# Minibinder design against ribonuclease VapC

The target is ribonuclease VapC from Brevundimonas.

Target sequence: MSRADARLVSRFDGPYPRRSRSVSAVFDASVVVKWFIDDPLADAAIEARKIHGSAVAPDLMLIEAANVFRRYVVRGELEASSATENLSVIPQVVDLADHRELISEAFDLACDLNHSMTDCLYAVMARRRGLPLVTADAKLARKLHAVRDMDVRLLSSPEI

Starting binder sequence: MKKKKEEKEKKRSERILYLFLSQLASSDYNFDEIKESILKFLKKYPNYAETYKEAFEHYKDFFEYDKDKIEEIIKEIEKIIKKVK

The two are predicted to dock like this:
């Protein structure tokens, strides 16, 4: 009975280091959704959560995640009840903060980079808080490497 | 096809449990706040409650500084299990 559960929870085997974890990180929707779907980077997405102290995001992230799950449901790749569960879990495991104060700075960055406003909201939050941004979007990560005071971490496979 | 869908749902459920356990072990969160979040989730989706209880019972000794708090969560999960039965 407990053998399958023991395998899942054996990742916490041994003393659990409460203070050895790194600082918090901003997570964008491209990473967060991979916690809940069958994706080649799903294990890397979970590992990224594990190695950071907490997960933070602008509250618009929940809407972006909902749109991703909606597409999976329509394509028959995710049960509708499972998608509802995912959306209920995200605010419990990610600290969602108000995006409205970020709008002006995110707009300036979006214009400078010629990139979407929503992606730049994550970058601006990370920069203002002095936190790394964890993303699965390689194009965004490349654009942000040229931006001063940005610590961007692209979700990696073992080959990177 | 139905077997592969069940495997995907099992993996998703295991990742959700892992996310809550990771949040509980995080140095940057309020323990009481995440406890309330776990219980709110389990009240809404009580089919996870027995699996969560077993996980917390298995790992409570690994949360050396919060063992009593983990036991408190287990007791609250037991109430949820009884209420659905």

All structures here are computed, and every effect on binding is inferred from those models rather than measured.

## Trial 1: p.Arg12Ser + p.Leu19Ile

We begin with the starting binder as the template, meaning the best design so far. In its first helix, Arg12 rests against target Phe36, hydrogen-bonds to Ser82 and Asn86, and forms a salt bridge with Glu85. Binder Leu19 nestles among target Trp35, Phe36, Ile46, Arg49 and Val93.

If p.Arg12Ser + p.Leu19Ile is made, binding is predicted to be far poorer. No reliable complex emerges. Serine lacks arginine's reach and charge, and isoleucine branches closer to the backbone than leucine; either could be responsible.

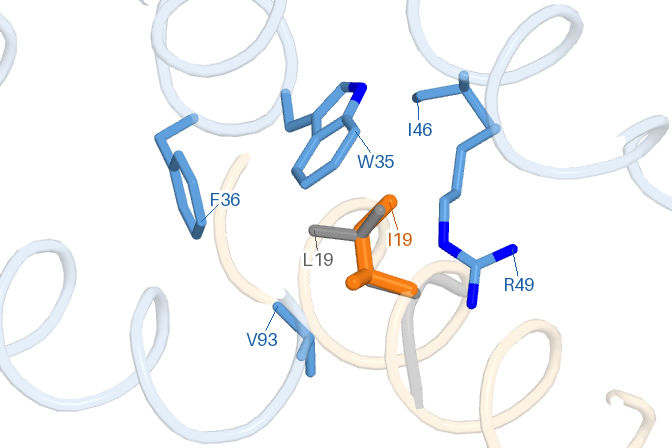
Binder p.Leu19Ile beside target Trp35, Phe36, Ile46, Arg49 and Val93, with the old side chain gray, the new one orange and target residues blue. Here and below, any dashes link polar atoms that lie close in one sampled model; only those that persist from model to model count as bonds in the text.

## Trial 2: p.Arg12Lys + p.Tyr59Asn

Binder Arg12 links target Ser82, Glu85 and Asn86. Tyr59, in the binder's third helix, touches target Val9 and Phe12 and hydrogen-bonds to the Val9 backbone.

In this binder, the pair reduces predicted binding. The pose moves, Lys12 retains only target Phe36 and Asn86, and Asn59 only Phe12. Lysine may be unable to reproduce arginine's spread of hydrogen bonds, though the smaller residue at 59 could also matter.

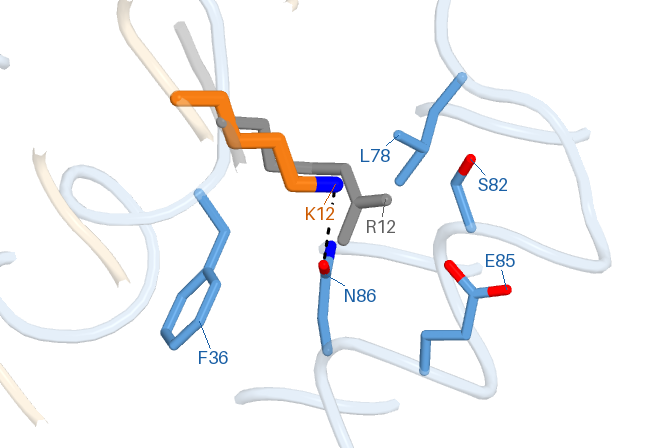
Binder p.Arg12Lys with target Phe36, Leu78, Ser82, Glu85 and Asn86.

## Trial 3: p.Phe41Ser + p.Glu54His

Phe41, in the binder's second helix, leans on target Val89. Glu54, in the third, lies near the like-charged target Asp5.

The modelled interaction with this variant is essentially unaffected, so the template stays. In a shifted pose, Ser41 hydrogen-bonds to target Glu85 and His54 touches Met1, while binder Tyr48 loses Glu85. Gains and losses may cancel.

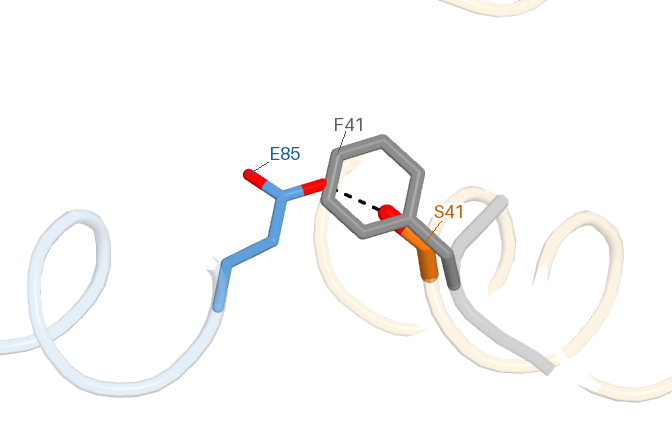
Binder p.Phe41Ser near target Glu85, with the old binder overlaid on the new pose.

## Trial 4: p.Gln23Arg

Gln23, late in the binder's first helix, hydrogen-bonds to target Arg49 and touches Val93.

Predicted affinity after p.Gln23Arg: greatly improved. The binder repositions, and Arg23 keeps target Val93 while adding a salt bridge to Asp95 and a hydrogen bond to the Gln92 backbone. Length and positive charge together probably bring this acidic site within reach. The variant becomes the template.

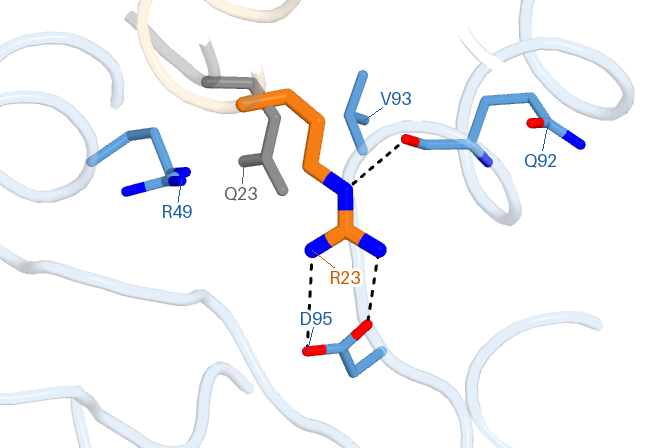
Binder p.Gln23Arg with target Arg49, Gln92, Val93 and Asp95.

## Trial 5: p.Lys8Arg + p.Tyr18Ile

In the first helix, binder Lys8 lies against target Asp38. Binder Tyr18 contacts target Arg11, Phe12, Ile46 and Lys50, hydrogen-bonding to the Arg11 backbone.

Compared with the template, this binder shows a predicted gain in affinity, and both changes are carried forward. Arg8 additionally reaches target Glu77 and bonds to its backbone. Ile18 gives up Arg11 but keeps the rest, suggesting that a compact hydrophobic group suffices there. The credit cannot be divided.

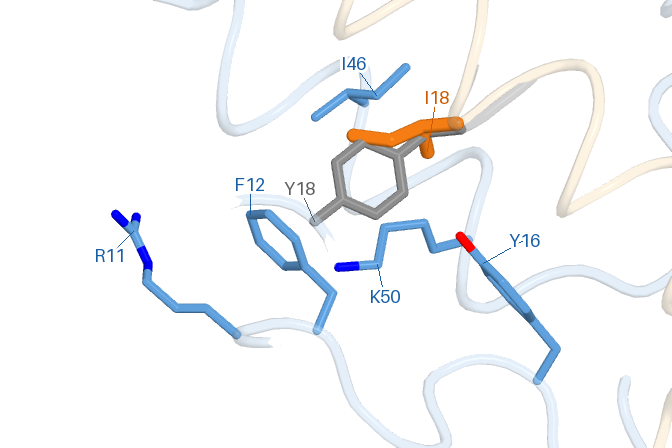
Binder p.Tyr18Ile with target Arg11, Phe12, Tyr16, Ile46 and Lys50.

## Trial 6: p.Leu19Ala + p.Tyr48Ile

Binder Leu19 fills the patch around target Trp35, Phe36 and Ile46. Tyr48, in the third helix, now has no persistent target partner.

Should these changes be adopted, the target is expected to be held more weakly. Ala19 reaches only target Val93, and Ile48 makes no lasting contact. Leaving the hydrophobic patch underfilled is the likelier cause.

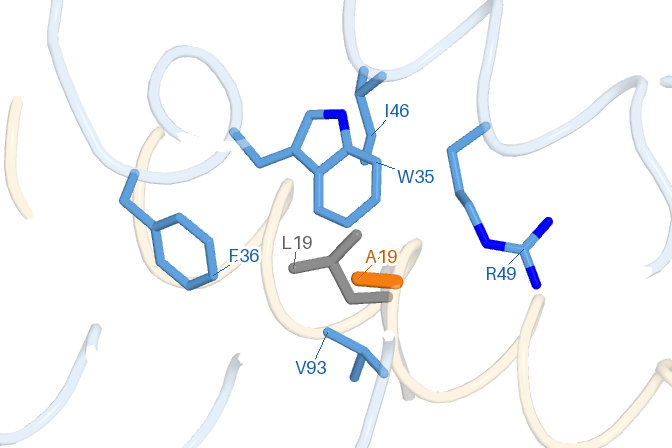
Binder p.Leu19Ala with target Trp35, Phe36, Ile46, Arg49 and Val93.

## Trial 7: p.Lys11Arg

Lys11, in the binder's first helix, only grazes target Asp38.

If p.Lys11Arg is made, predicted binding is comparable, and the template stands. Arg11 forms a salt bridge with target Asp38, but binder Arg15 switches from Asp43 to Asp38 too, and Arg8 loses its backbone bond to Glu77. A new salt bridge may merely redistribute existing interactions.

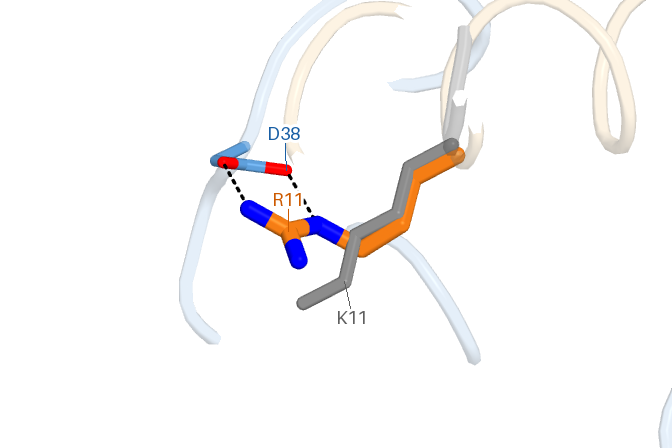
Binder p.Lys11Arg beside target Asp38.

## Trial 8: p.Arg15Met + p.Tyr59Pro

Binder Arg15, in the first helix, lies on target Trp35, bonds to the Ile37 backbone and pairs with Asp43. Binder Tyr59 brushes target Val9, Phe12 and Asp13.

Here the changes lower computed binding. Met15 contacts target Trp35, Ala42 and Ile46 but has no polar bonds, while Pro59 loses touch with the target. Both the missing charge and a proline within a helix are plausible costs.

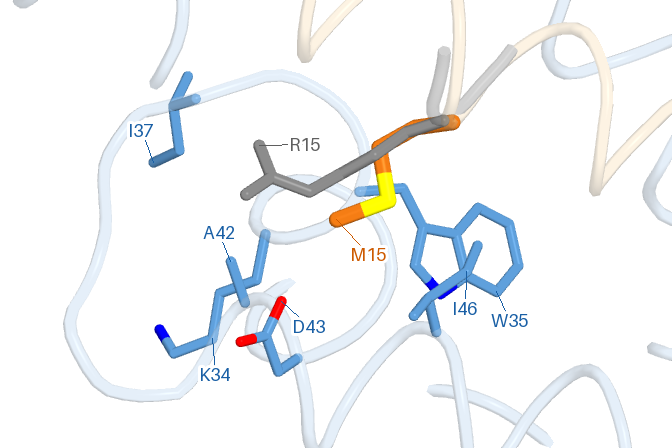
Binder p.Arg15Met with target Lys34, Trp35, Ile37, Ala42, Asp43 and Ile46.

## Trial 9: p.Tyr45Phe

Tyr45, in a binder loop, rests against target Glu85.

The predicted interaction with the p.Tyr45Phe variant suffers badly. Phe45 still touches Glu85, but the pose shifts, separating binder Lys44 from Glu85 and binder Ile18 from target Phe12. A wholly nonpolar ring may suit this acidic neighbor poorly, although the contacts at 45 do not explain so large a loss.

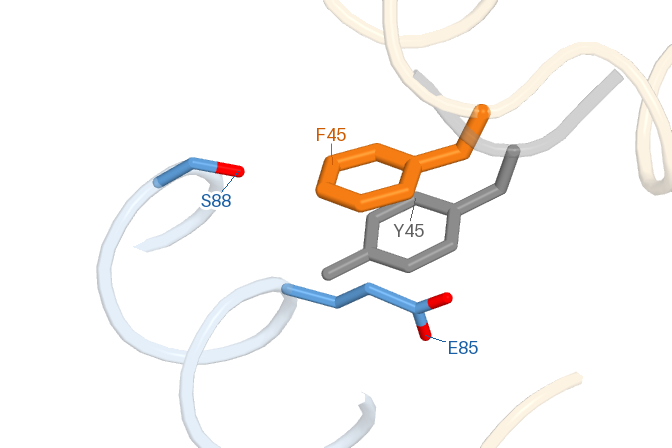
Binder p.Tyr45Phe near target Glu85 and Ser88, with the old binder overlaid on the new pose.

## Trial 10: p.Ile16Val

Ile16, in the binder's first helix, sits against target Phe36.

Modelled affinity after p.Ile16Val: reduced. Val16 still meets Phe36, while binder Arg8 loses its bond to target Glu77 and binder Phe63 leaves target Arg18. The smaller side chain may fit less snugly, but the local contacts offer no clear explanation.

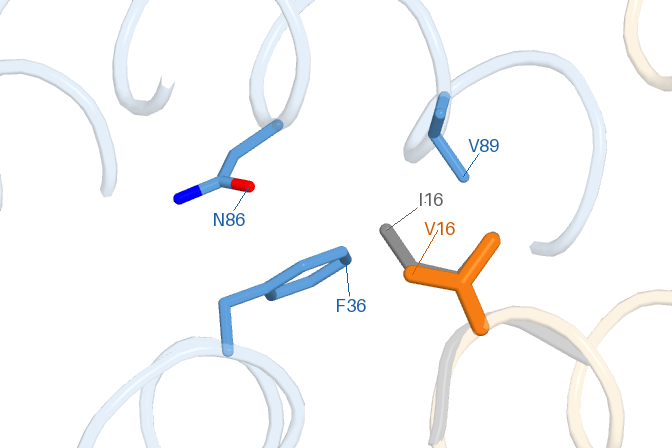
Binder p.Ile16Val with target Phe36, Asn86 and Val89.

## Trial 11: p.Arg15Ile + p.Ser37Ala + p.Phe62Gln

Binder Arg15 engages target Trp35, Ile37 and Asp43. Ser37, in the binder's second helix, touches target Gln92, and loop residue Phe62 has no stable partner.

Relative to the template, this binder shows a large predicted loss of affinity. Ile15 contacts target Trp35 and Ile46 without polar bonds, Ala37 keeps Gln92, and Gln62 skims Gly14 and Pro15. Binder Lys5 also loses target Glu79. As with methionine, removing the charge at 15 is a suspect, though never tested alone.

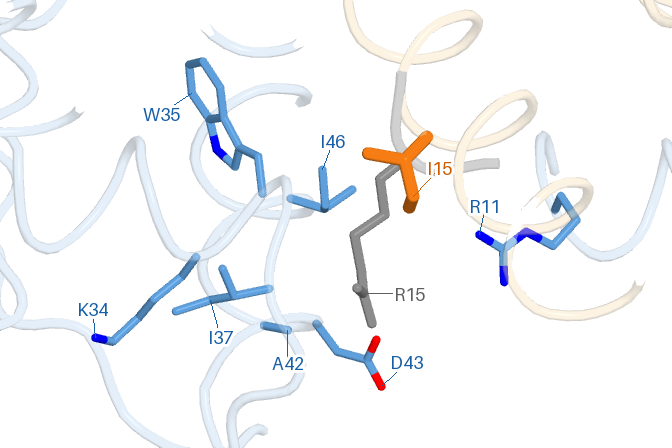
Binder p.Arg15Ile with target Arg11, Lys34, Trp35, Ile37, Ala42, Asp43 and Ile46.

## Trial 12: p.Arg23His

Binder Arg23 bonds to the backbone of target Gln92 and pairs with Asp95.

Should p.Arg23His be adopted, the modelled hold on the target is much weaker. His23 preserves the backbone bond and touches Val93, but the salt bridge disappears. Histidine is shorter and mostly neutral, so this result, like the glutamine comparison, points to charge pairing with Asp95.

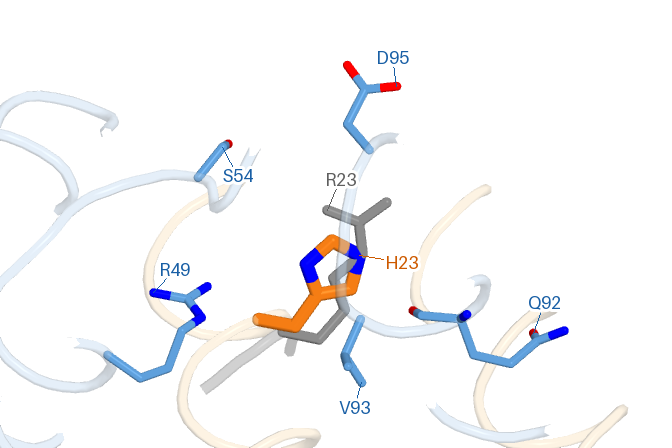
Binder p.Arg23His with target Arg49, Ser54, Gln92, Val93 and Asp95.

## Trial 13: p.Tyr45His + p.Phe63Gln + p.Glu64Thr

All three positions lie in binder loops. Tyr45 touches target Glu85, Phe63 lies on target Arg18, and Glu64 brushes Tyr16, Pro17 and Arg18.

If these changes are made, binding is predicted to be better, giving a new template. His45 adds a hydrogen bond to Glu85, Gln63 disengages, and Thr64 only grazes target Arg18. Binder Asp28 also no longer crowds the like-charged target Asp95. The new bond is an attractive explanation, but no change is isolated.

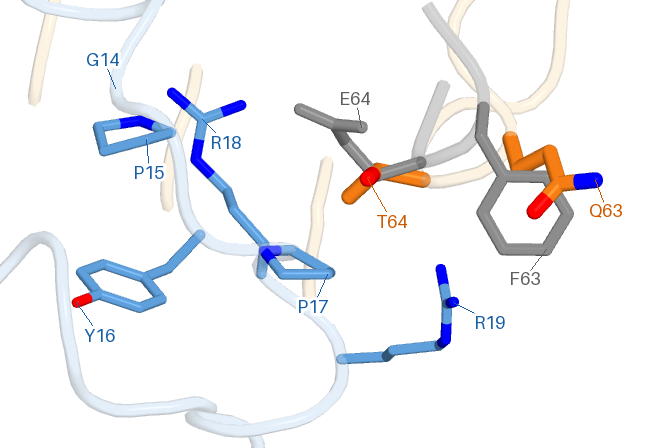
Binder p.Phe63Gln + p.Glu64Thr beside target Gly14, Pro15, Tyr16, Pro17, Arg18 and Arg19.

## Trial 14: p.Lys11Arg + p.Arg12Glu + p.Leu19Tyr

Binder Lys11 skims target Asp38, Arg12 pairs with target Glu85, and Leu19 occupies the patch at target Trp35 and Phe36.

In this binder, the combination sharply reduces predicted binding, leaving no trustworthy pose. Since p.Lys11Arg was neutral earlier, charge reversal at 12 and excess bulk at 19 are the likelier causes.

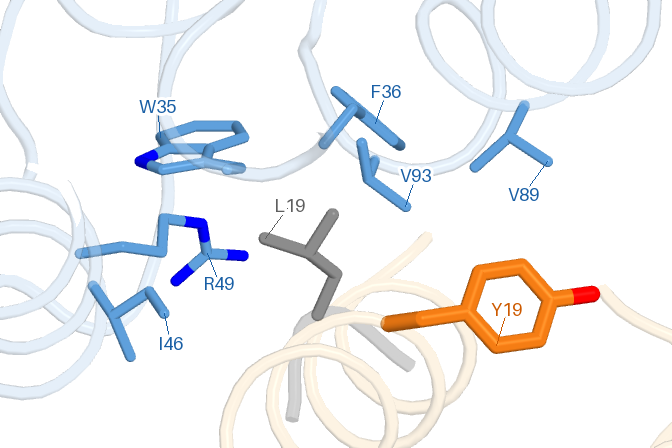
Binder p.Leu19Tyr with target Trp35, Phe36, Ile46, Arg49, Val89 and Val93.

## Trial 15: p.His45Phe + p.Gln63Phe + p.Ile81Val

Binder His45 hydrogen-bonds to target Glu85. Neither Gln63 nor Ile81, in the binder's fourth helix, contacts the target consistently.

The computed interaction with this variant suffers greatly. The pose moves and Phe45 touches Glu85 without bonding, while Phe63 and Val81 find no steady partners. This echoes p.Tyr45Phe and supports a preference for a polar ring at 45, though the other changes may contribute.

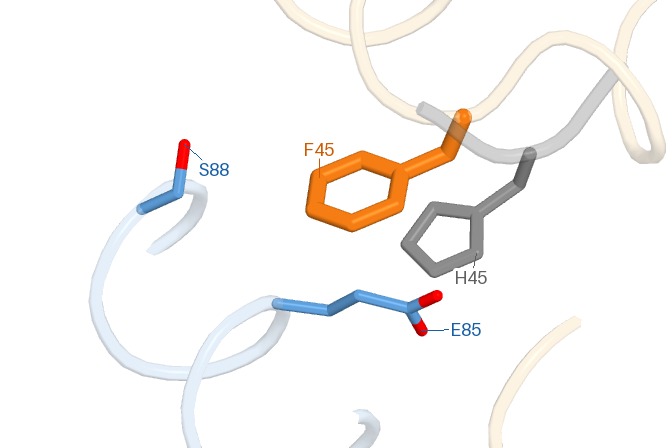
Binder p.His45Phe near target Glu85 and Ser88, with the old binder overlaid on the new pose.

## Trial 16: p.Arg12Glu

Binder Arg12 lies on target Phe36 and bonds to Ser82, Glu85 and Asn86.

Predicted affinity after p.Arg12Glu: greatly reduced. Glu12 keeps only Phe36, and binder Lys5 and Arg8 lose contacts with target Glu79 and Glu77, respectively. This single change confirms the position's importance in the models, probably because it removes the polar network and puts negative charge near Glu85.

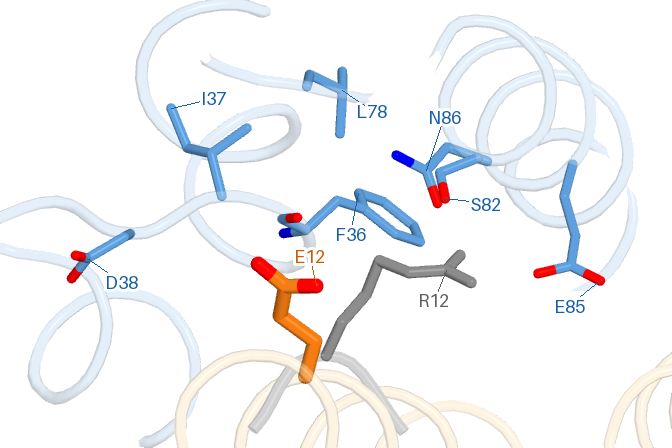
Binder p.Arg12Glu with target Phe36, Ile37, Asp38, Leu78, Ser82, Glu85 and Asn86.

## Trial 17: p.Arg12Ile + p.Ile16Leu + p.Glu33Arg

Binder Arg12 bonds to target Ser82, Glu85 and Asn86, and shares target Phe36 with Ile16. Glu33, in the binder's second helix, grazes target Gln92.

Against the template, this binder shows a steep loss of expected affinity. Ile12 retains only Phe36, Leu16 skims Phe36 and Val89, and Arg33 settles against Gln92. Hydrophobic contact at 12 apparently cannot replace the polar bonds, though looser packing at 16 may add to the loss.

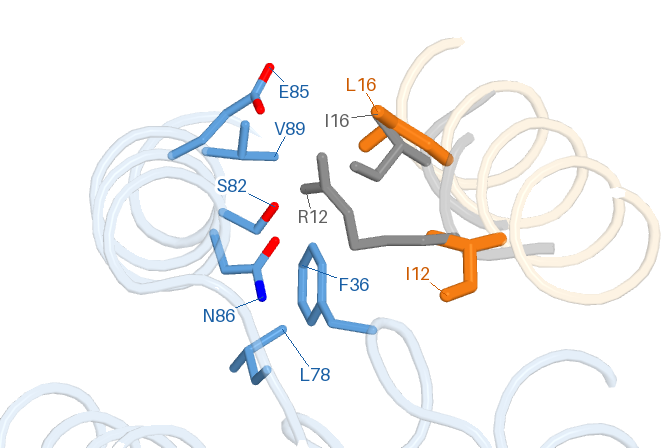
Binder p.Arg12Ile + p.Ile16Leu with target Phe36, Leu78, Ser82, Glu85, Asn86 and Val89.

## Trial 18: p.Glu9Tyr + p.Leu19Glu

In the first helix, binder Glu9 hydrogen-bonds to target Ser82, and Leu19 sits among target Trp35, Phe36, Ile46, Arg49 and Val93.

Should this pair be adopted, the target is predicted to be held far more weakly. No dependable pose is found. Burying a carboxylate in a largely hydrophobic patch is probably costly, and tyrosine at 9 may also interfere.

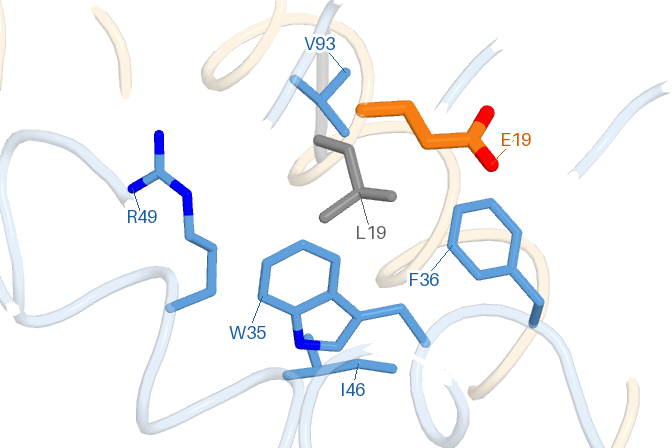
Binder p.Leu19Glu with target Trp35, Phe36, Ile46, Arg49 and Val93.

## What VapC wants from a binder

The best design comes from trial 13 and carries p.Lys8Arg + p.Tyr18Ile + p.Gln23Arg + p.Tyr45His + p.Phe63Gln + p.Glu64Thr. Its interface is confidently modelled, and its predicted binding is far better than the starting binder's.

Final binder sequence: MKKKKEEREKKRSERILILFLSRLASSDYNFDEIKESILKFLKKHPNYAETYKEAFEHYKDFQTYDKDKIEEIIKEIEKIIKKVK

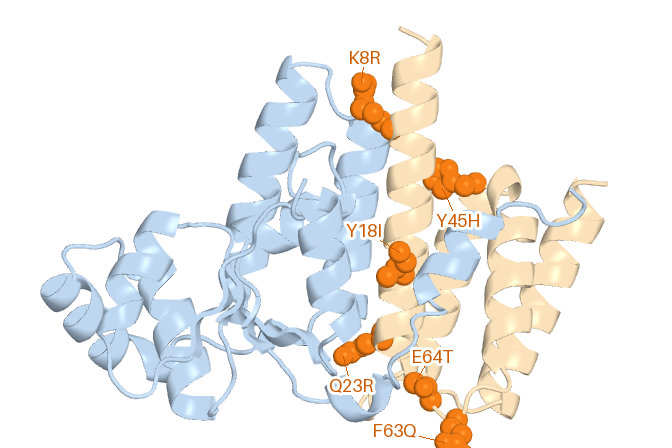
The final complex, with the target pale blue, the binder pale orange and side chains that differ from the start as orange spheres.

The predictions favor a first helix with a hydrophobic center flanked by positive charges. The clearest evidence supports binder Arg12, facing target Ser82, Glu85 and Asn86, and binder Arg23, reaching target Asp95. Arg15 near target Asp43 and Arg8 near target Glu77 also appear useful, though both are tested only alongside other changes.

In the center, the models favor leucine at binder position 19 for the target's Trp35, Phe36 and Ile46 patch, and isoleucine at 16 against Phe36. Isoleucine is also accommodated at 18, against target Phe12. Outside this helix, binder position 45 prefers a polar ring beside target Glu85, with histidine in the best design.

The predictions argue against replacing the arginines at 12, 15 or 23, shortening Ile16, or placing phenylalanine at 45. Every variant that replaces Leu19 also fares worse, although none changes it alone. Finally, an added salt bridge, as at binder position 11, may bring no predicted gain when neighboring bonds are lost in exchange.